# Side-chain swaps in a minibinder against flagellar FliJ

The starting design is a 71-residue minibinder that lays two helices against a helical surface of its target, the flagellar protein FliJ from Bdellovibrionota. Nothing here is measured in a lab: every structure and every effect is a computed prediction.

Target sequence: MKKHKFKLAAVLKLREAREKKVKTELGNIVKEIQRVKDRIVQIDNEVDVYYNSQEQSTSKDGITGRMIRFYPQAVQGLKSDRVVTENLLSALQRKYDRKVEELKIAMGETKIMTKMKEKDFQEYKKEVGKKELSNLEEILMMRPRENQS

Starting design: DSIEALLARLRSLGARIYKLFLRAMRLMKAIAASGGGEDSEELRKEVERIVDELEDLSDEADEVQEEIRRQ

Predicted structure:
Amino acid sequence: MKKHKFKLAAVLKLREAREKKVKTELGNIVKEIQRVKDRIVQIDNEVDVYYNSQEQSTSKDGITGRMIRFYPQAVQGLKSDRVVTENLLSALQRKYDRKVEELKIAMGETKIMTKMKEKDFQEYKKEVGKKELSNLEEILMMRPRENQS
Amino acid sequence: DSIEALLARLRSLGARIYKLFLRAMRLMKAIAASGGGEDSEELRKEVERIVDELEDLSDEADEVQEEIRRQ
Repeated sequence: MKKHKFKLAAVLKLREAREKKVKTELGNIVKEIQRVKDRIVQIDNEVDVYYNSQEQSTSKDGITGRMIRFYPQAVQGLKSDRVVTENLLSALQRKYDRKVEELKIAMGETKIMTKMKEKDFQEYKKEVGKKELSNLEEILMMRPRENQS
Repeated sequence: DSIEALLARLRSLGARIYKLFLRAMRLMKAIAASGGGEDSEELRKEVERIVDELEDLSDEADEVQEEIRRQ
């Protein structure tokens, strides 16, 4: 059996490596988006806790009572943090969209090379089969002229 | 003092108040989680210190705001 080698094997390897790299980068962006979404949820929960602060059993001279007057300022700070965090989320979502387009391109380039490799192999198989049939036909039709010269 | 300097001071005071308040709230949450026993006494002292500073910073911020109004 003759060894058959796809002439563009190195290019295919490079396209596969690029696709893998883009997939990894996309996964990292997804992780960042999730962390930012979790931070927004955390901020919303903290705001809810501050608005719905349950009265402790302490007197009005207790620490909880003294902190109540700062709740509006803290909520305003948390809401400002939320706006900044939402802007970051929007930027990450745009980065995600751009990376998805990059992945589509990389996958398409890999697919083209994969199809070329398959076509190249099928053409090789056809040539080998034609040669085997030709050899077999020659054997079956064996020439009766062994005494010539 | 310029208006710009007073506004910068207000922004600084606001940021400090916000950070201190969040730290105090985290400490109070830790006190509640520990069941309020003797192990939380140092945490309560720290919260009280923070609340004292919050009140001082708030008074300072009020004074800066009043100065801005006079200009």

On the binder's first helix, Phe21 sits among target Tyr50, Met67, Phe70, Tyr71 and Ala74. Binder Ala24, Met25 and Met28 gather around target Met67, and binder Tyr18 hydrogen-bonds to target Asp81. The second helix covers target Ile63 and Phe70, while its Glu48, Asp52 and Glu55 form salt bridges with target Arg66.

Each variant is built on, and compared with, the best design so far, called the template. All swaps are in the binder.

## Phe21Ile, Leu22Ser and Ser58Tyr

With Phe21Ile, Leu22Ser and Ser58Tyr, predicted binding is weaker, and the binder cannot be placed reliably. Shrinking residues 21 and 22 may uncover the target's aromatic pocket and Leu78, while tyrosine may crowd target Phe70.

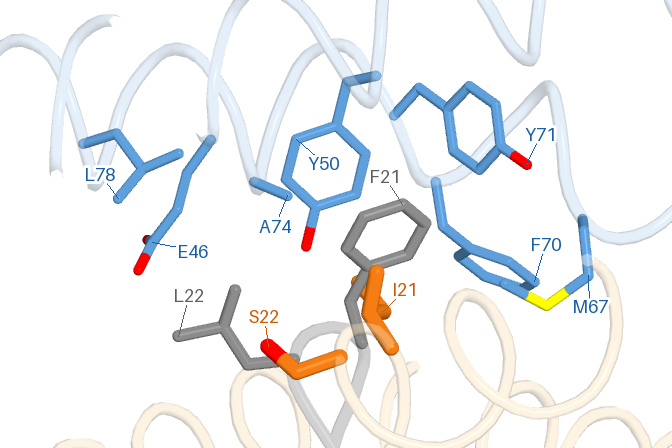
Phe21Ile and Leu22Ser, with old side chains gray and new ones orange, near target Tyr50, Phe70 and Leu78 in blue. Dashes in these pictures mark polar contacts in a single prediction; the text counts only contacts that most of the models share.

## Ala24Asp

Ala24Asp is predicted to destabilize the complex. The alanine rests against target Met67, whereas aspartate yields no dependable pose. Burying a charge beside that nonpolar side chain is probably costly.

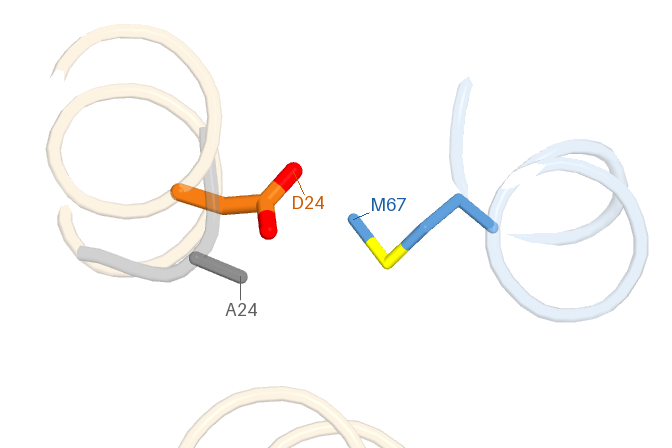
Ala24Asp beside target Met67.

## Glu55Leu

Computed binding goes down with Glu55Leu. The glutamate pairs with target Arg66 and lies against Phe70; the variant's placement is uncertain. A bulky nonpolar group may be a poor substitute at this charged edge.

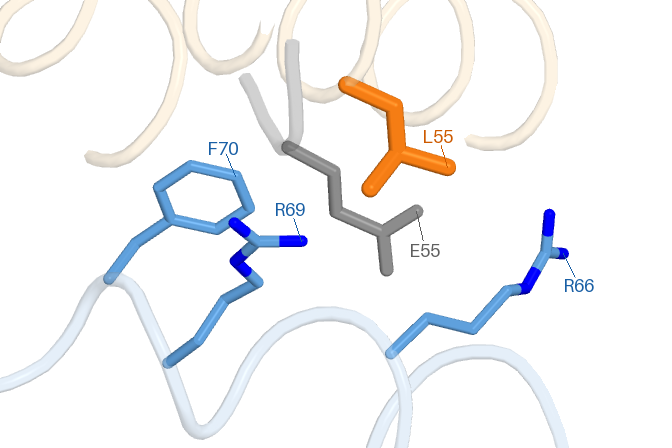
Glu55Leu with target Arg66, Arg69 and Phe70.

## Gly14Leu

Gly14Leu is predicted to strengthen binding. Glycine makes no lasting contact, but leucine reaches target Gln73 and Gln76. Nearby, binder Tyr18 gains hydrogen bonds to target Arg39 and Glu46, and binder Leu22 meets that same glutamate. Leucine probably fills vacant space, and it also favors a helix more than glycine does. This variant becomes the template.

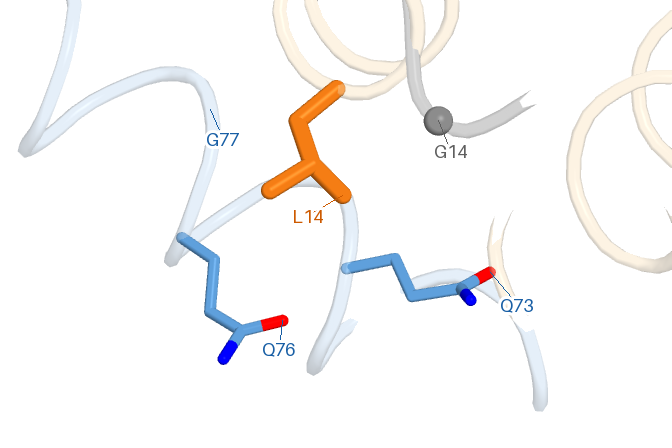
Gly14Leu with target Gln73, Gln76 and Gly77.

## Phe21Arg, Val51Trp and Ala61Phe

Together, Phe21Arg, Val51Trp and Ala61Phe make predicted binding much weaker, and no clear arrangement emerges. Arginine would bring charge into the aromatic pocket, and tryptophan may not fit where valine meets target Ile63, Arg66 and Met67. The individual effects cannot be separated.

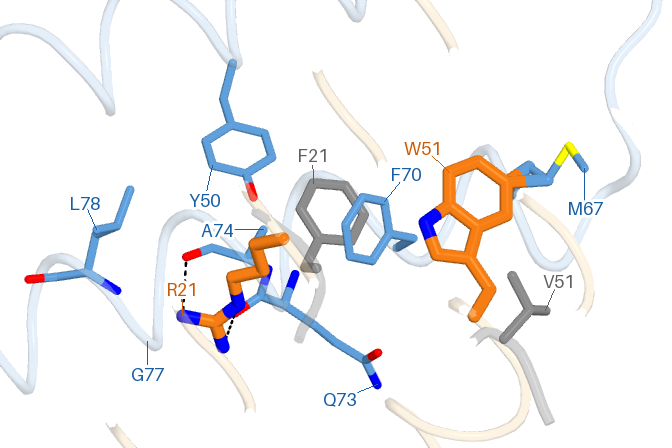
Phe21Arg and Val51Trp near target Tyr50, Met67 and Phe70.

## Arg26Trp, Lys29Ala and Ser58Gln

Computed binding falls with Arg26Trp, Lys29Ala and Ser58Gln. Binder residue 26 gives up a salt bridge to target Glu46. Residue 58 keeps target Phe70 and reaches Arg69 but loses its hydrogen bond to Gln73, which also parts from binder Leu14 and Ile17. These losses plausibly matter more than residue 29, which holds no contact either way.

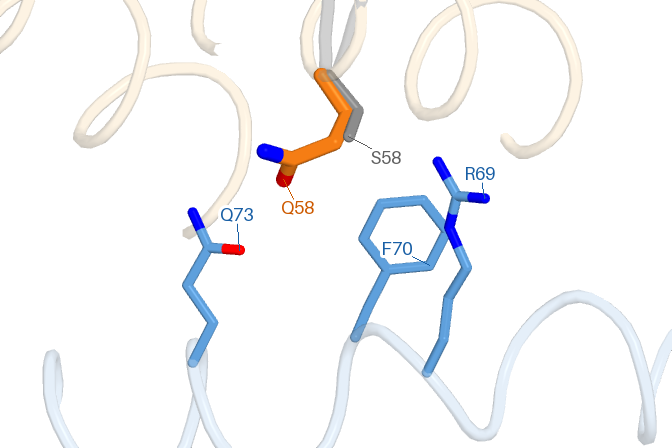
Ser58Gln with target Arg69, Phe70 and Gln73, the old binder overlaid on the new pose.

## Lys29Tyr, Glu48Arg and Leu54Val

Lys29Tyr, Glu48Arg and Leu54Val are predicted to weaken binding. The tyrosine finds target Gln56, the valine stays on Phe70, and the reversed charge at 48 switches partners from target Arg66 to Asp61. Binder Arg44 now lies near target Lys60, so repulsion may offset the new contacts.

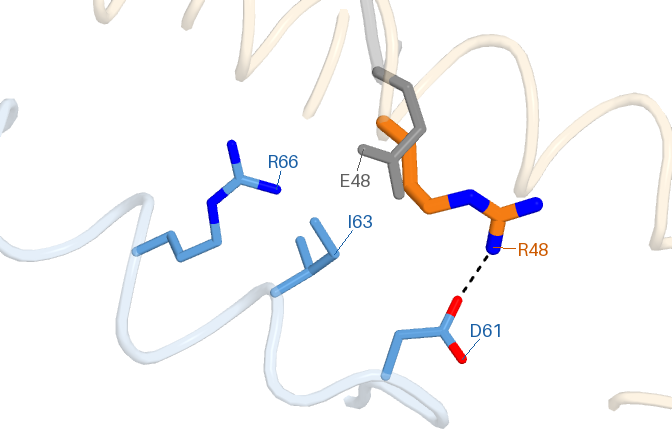
Glu48Arg with target Asp61, Ile63 and Arg66.

## Phe21Leu, Met28Leu and Val51Ile

Computed binding goes up with Phe21Leu, Met28Leu and Val51Ile. Binder Leu21 keeps the pocket contacts except target Ala74, Leu28 trades target Thr64 for Met67, and Ile51 retains valine's partners. Binder Leu14 also reaches target Gly77, although contacts with target Glu46 are lost. The hydrophobic surfaces may fit more closely as a set, and all three swaps enter the template.

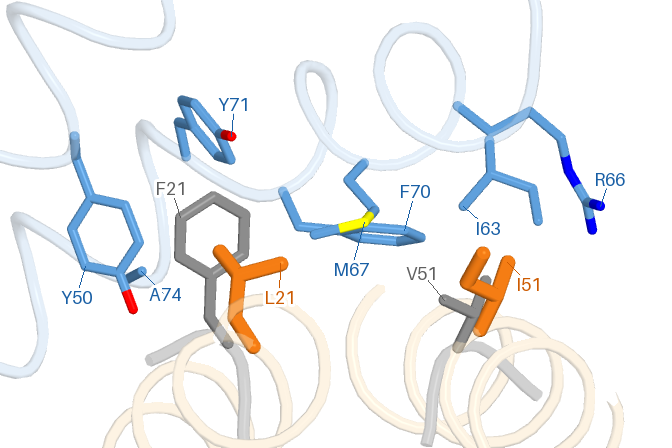
Phe21Leu and Val51Ile among target Tyr50, Ile63, Met67 and Phe70.

## Leu21Phe, Leu28Arg and Ala61Val

Predicted binding is weaker after Leu21Phe, Leu28Arg and Ala61Val. Phenylalanine regains target Ala74, arginine hydrogen-bonds to target Thr64, and residue 61 still only grazes target Gln73. However, binder Leu14 leaves target Gly77, and binder Asp62 loses its hydrogen bond to target Gln73. The larger side chains may shift the binder enough to loosen that end.

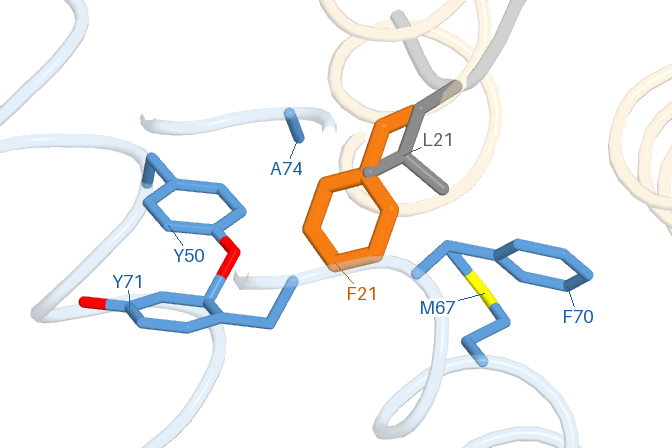
Leu21Phe among target Tyr50, Met67, Phe70, Tyr71 and Ala74.

## Lys29Ala

Lys29Ala alone leaves computed binding about the same. Neither side chain engages the target consistently, which suggests that the earlier drop involving this swap comes from its companions. The template keeps lysine.

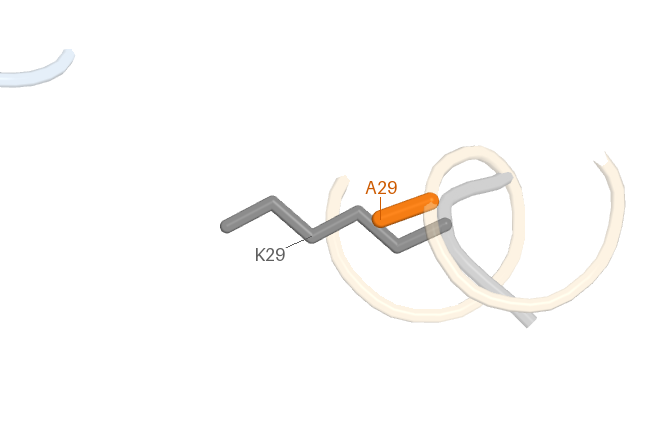
Lys29Ala, with no target residue near enough to draw.

## Tyr18Leu, Leu21Gln and Asp62Glu

Tyr18Leu, Leu21Gln and Asp62Glu are predicted to destabilize the complex greatly, leaving no trustworthy pose. Leucine cannot reproduce tyrosine's hydrogen bonds to target Arg39 and Asp81, and glutamine would place a polar amide in the hydrophobic pocket. Either could contribute, as could the longer acid beside target Gln73.

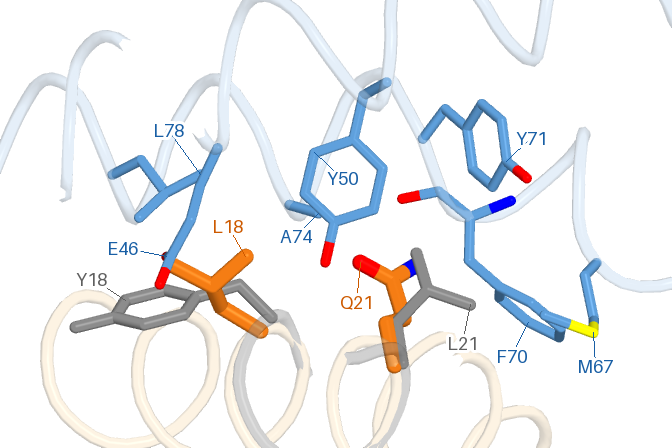
Tyr18Leu and Leu21Gln overlaid on the template's pose, near target Tyr50, Phe70 and Leu78.

## Glu67Gln

Predicted binding is essentially unchanged by Glu67Gln. This position near the binder's end has no persistent target contact, charged or neutral, and the swap is not kept.

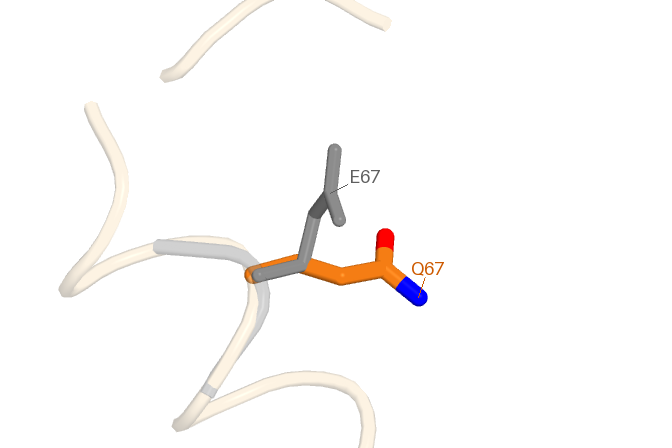
Glu67Gln, with no target residue within drawing range.

## Leu21Phe, Glu55Val and Asp62Thr

With Leu21Phe, Glu55Val and Asp62Thr, computed binding goes down. Threonine preserves the hydrogen bond to target Gln73, but valine drops the salt bridge to target Arg66. Binder Leu28 loses target Met67, and binder Leu14 again loses target Gly77. That repeat hints that phenylalanine seats this template less well, though no variant isolates it.

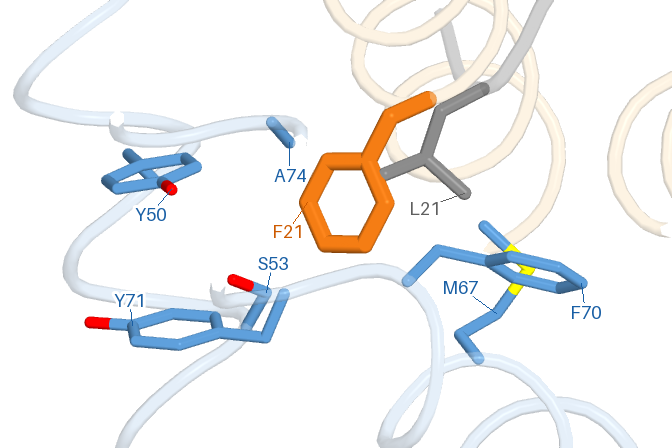
Leu21Phe near target Tyr50, Ser53, Met67 and Phe70.

## Leu10Asn, Ile17Asn and Asp52Val

Predicted binding is far weaker with Leu10Asn, Ile17Asn and Asp52Val. Binder residues 10 and 52 lose only marginal contacts, but Ile17 lies against target Gln73 and Ala74, which asparagine merely brushes. Target Gln73 also separates from binder Leu14 and Asp62. Lost nonpolar surface and asparagine's low helix propensity are plausible causes.

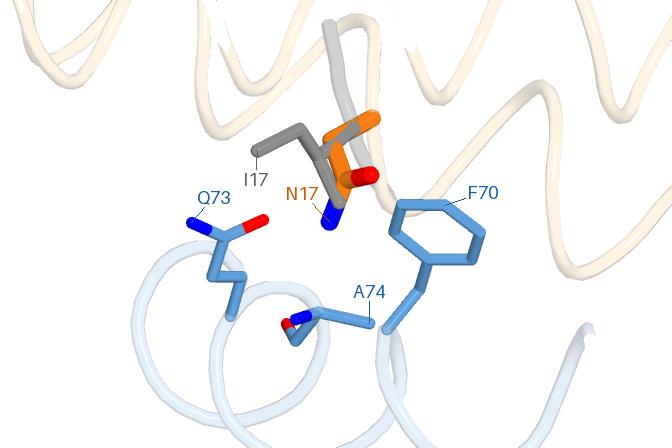
Ile17Asn with target Phe70, Gln73 and Ala74.

## Tyr18His, Ala24Ser and Glu55Ala

Tyr18His, Ala24Ser and Glu55Ala are predicted to stabilize the complex. Histidine exchanges tyrosine's hydrogen bonds to target Arg39 and Asp81 for side-chain bonds to target Glu46 and Tyr50. Serine is small enough to remain against target Met67, and binder Met25 gains target Tyr71. Alanine forfeits the salt bridge to target Arg66, so that pairing is dispensable here. The histidine network may drive the gain, but the swaps are tested only together, and all join the template.

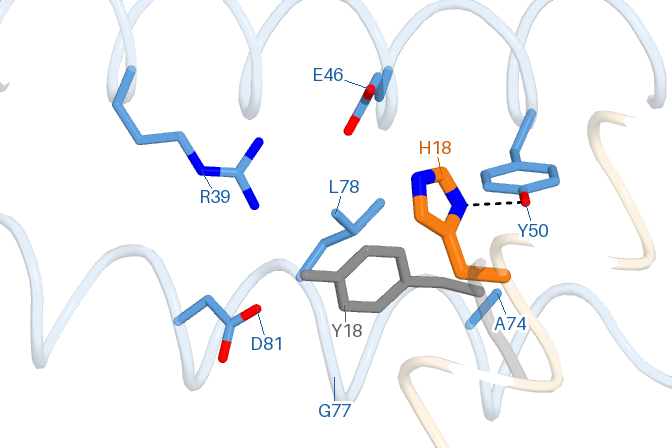
Tyr18His with target Arg39, Glu46, Tyr50 and Asp81.

## Ser24Arg, Leu54Ile and Asp62Ser

Computed binding drops sharply with Ser24Arg, Leu54Ile and Asp62Ser, and the binder's position becomes uncertain. Arginine is probably too large and too charged for the space beside target Met67. The other swaps may disturb contacts with target Phe70 and Gln73.

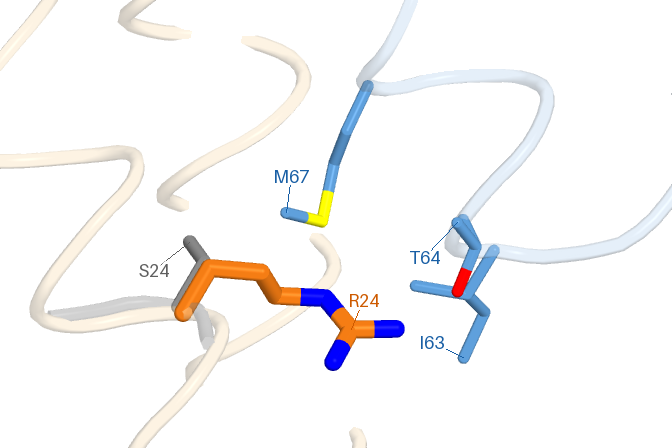
Ser24Arg overlaid on the template's pose, with target Ile63, Thr64 and Met67.

## Leu10Tyr, Ile17Gln and Leu54Phe

The combination of Leu10Tyr, Ile17Gln and Leu54Phe weakens predicted binding. Tyrosine reaches target Gly77, and phenylalanine adds target Tyr50 and Met67. Yet binder residues 14 and 17 release target Gln73, and binder His18 loses its hydrogen bond to target Glu46. The new aromatic contacts apparently fail to make up for these losses.

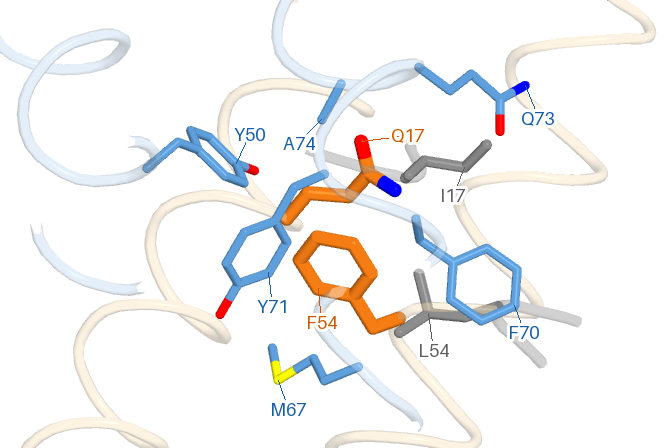
Leu54Phe and Ile17Gln near target Tyr50, Met67, Phe70 and Gln73.

## Ile17Arg, Leu21Met and Ala61Val

Ile17Arg, Leu21Met and Ala61Val are predicted to weaken binding severely. The binder sits differently: arginine pairs with target Asp81, methionine leaves target Met67 and Tyr71 for Ala74 and Leu78, and valine has no lasting partner. The new salt bridge may draw the helix away from a better fit.

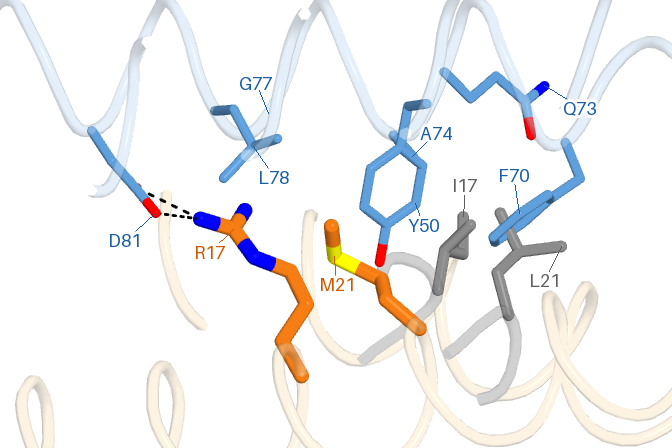
Leu21Met and Ile17Arg near target Tyr50, Phe70, Leu78 and Asp81.

## Leu14Tyr, Ile51Leu and Leu54Trp

Computed binding is much lower with Leu14Tyr, Ile51Leu and Leu54Trp, and no reliable complex results. Large rings may overfill the sites where leucines meet target Gly77 and Phe70, but there are no modelled contacts to confirm this.

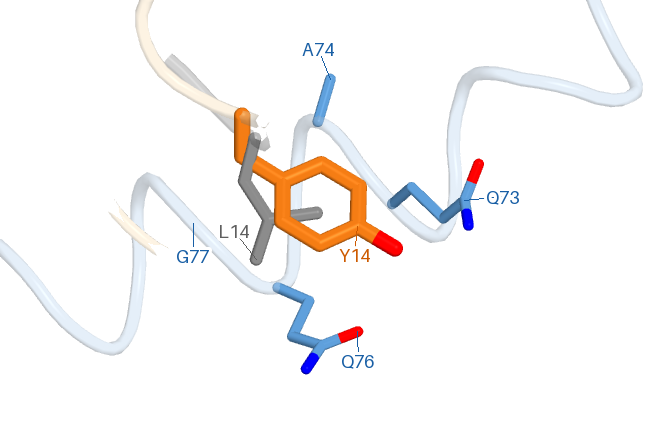
Leu14Tyr overlaid on the template's pose, with target Gln73, Ala74, Gln76 and Gly77.

## The final design

The best design is the variant that adds Tyr18His, Ala24Ser and Glu55Ala to Gly14Leu, Phe21Leu, Met28Leu and Val51Ile. Its predicted binding is far stronger than the starting design's, and its interface is modelled with confidence.

Final sequence: DSIEALLARLRSLLARIHKLLLRSMRLLKAIAASGGGEDSEELRKEVERIIDELADLSDEADEVQEEIRRQ

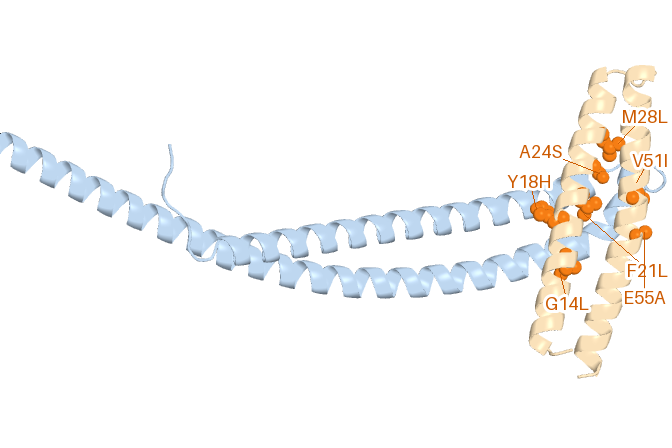
The final complex, with the target pale blue, the binder pale orange and side chains that differ from the start as orange spheres.

## What FliJ wants from a binder

The predictions favor medium-sized aliphatic side chains over the target's hydrophobic patch. Binder Leu21 occupies the pocket of target Tyr50, Met67, Phe70 and Tyr71, supported by binder Met25, Leu28, Ile51 and Leu54. Binder Leu14 and Ile17 extend this surface to the region around target Gln73. Only Gly14Leu shows a gain on its own; most other preferences are inferred from combined swaps.

Around that core, the favored design has matched polar partners. Binder His18 hydrogen-bonds to target Glu46 and Tyr50, and binder Ser58 and Asp62 to target Gln73. Binder Arg11 and Glu48 pair with target Asp81 and Arg66, respectively. Binder position 24 suits a small, neutral residue, and position 55 accepts alanine in this setting, although leucine there lowers predicted binding in the starting design. The single swaps at binder positions 29 and 67 matter little.

The predictions disfavor charge at binder position 24, polar or charged residues at 17 and 21, and large rings at 14, 51 and 54. They also argue against pursuing a new contact at the expense of the fit along target Gln73 to Gly77.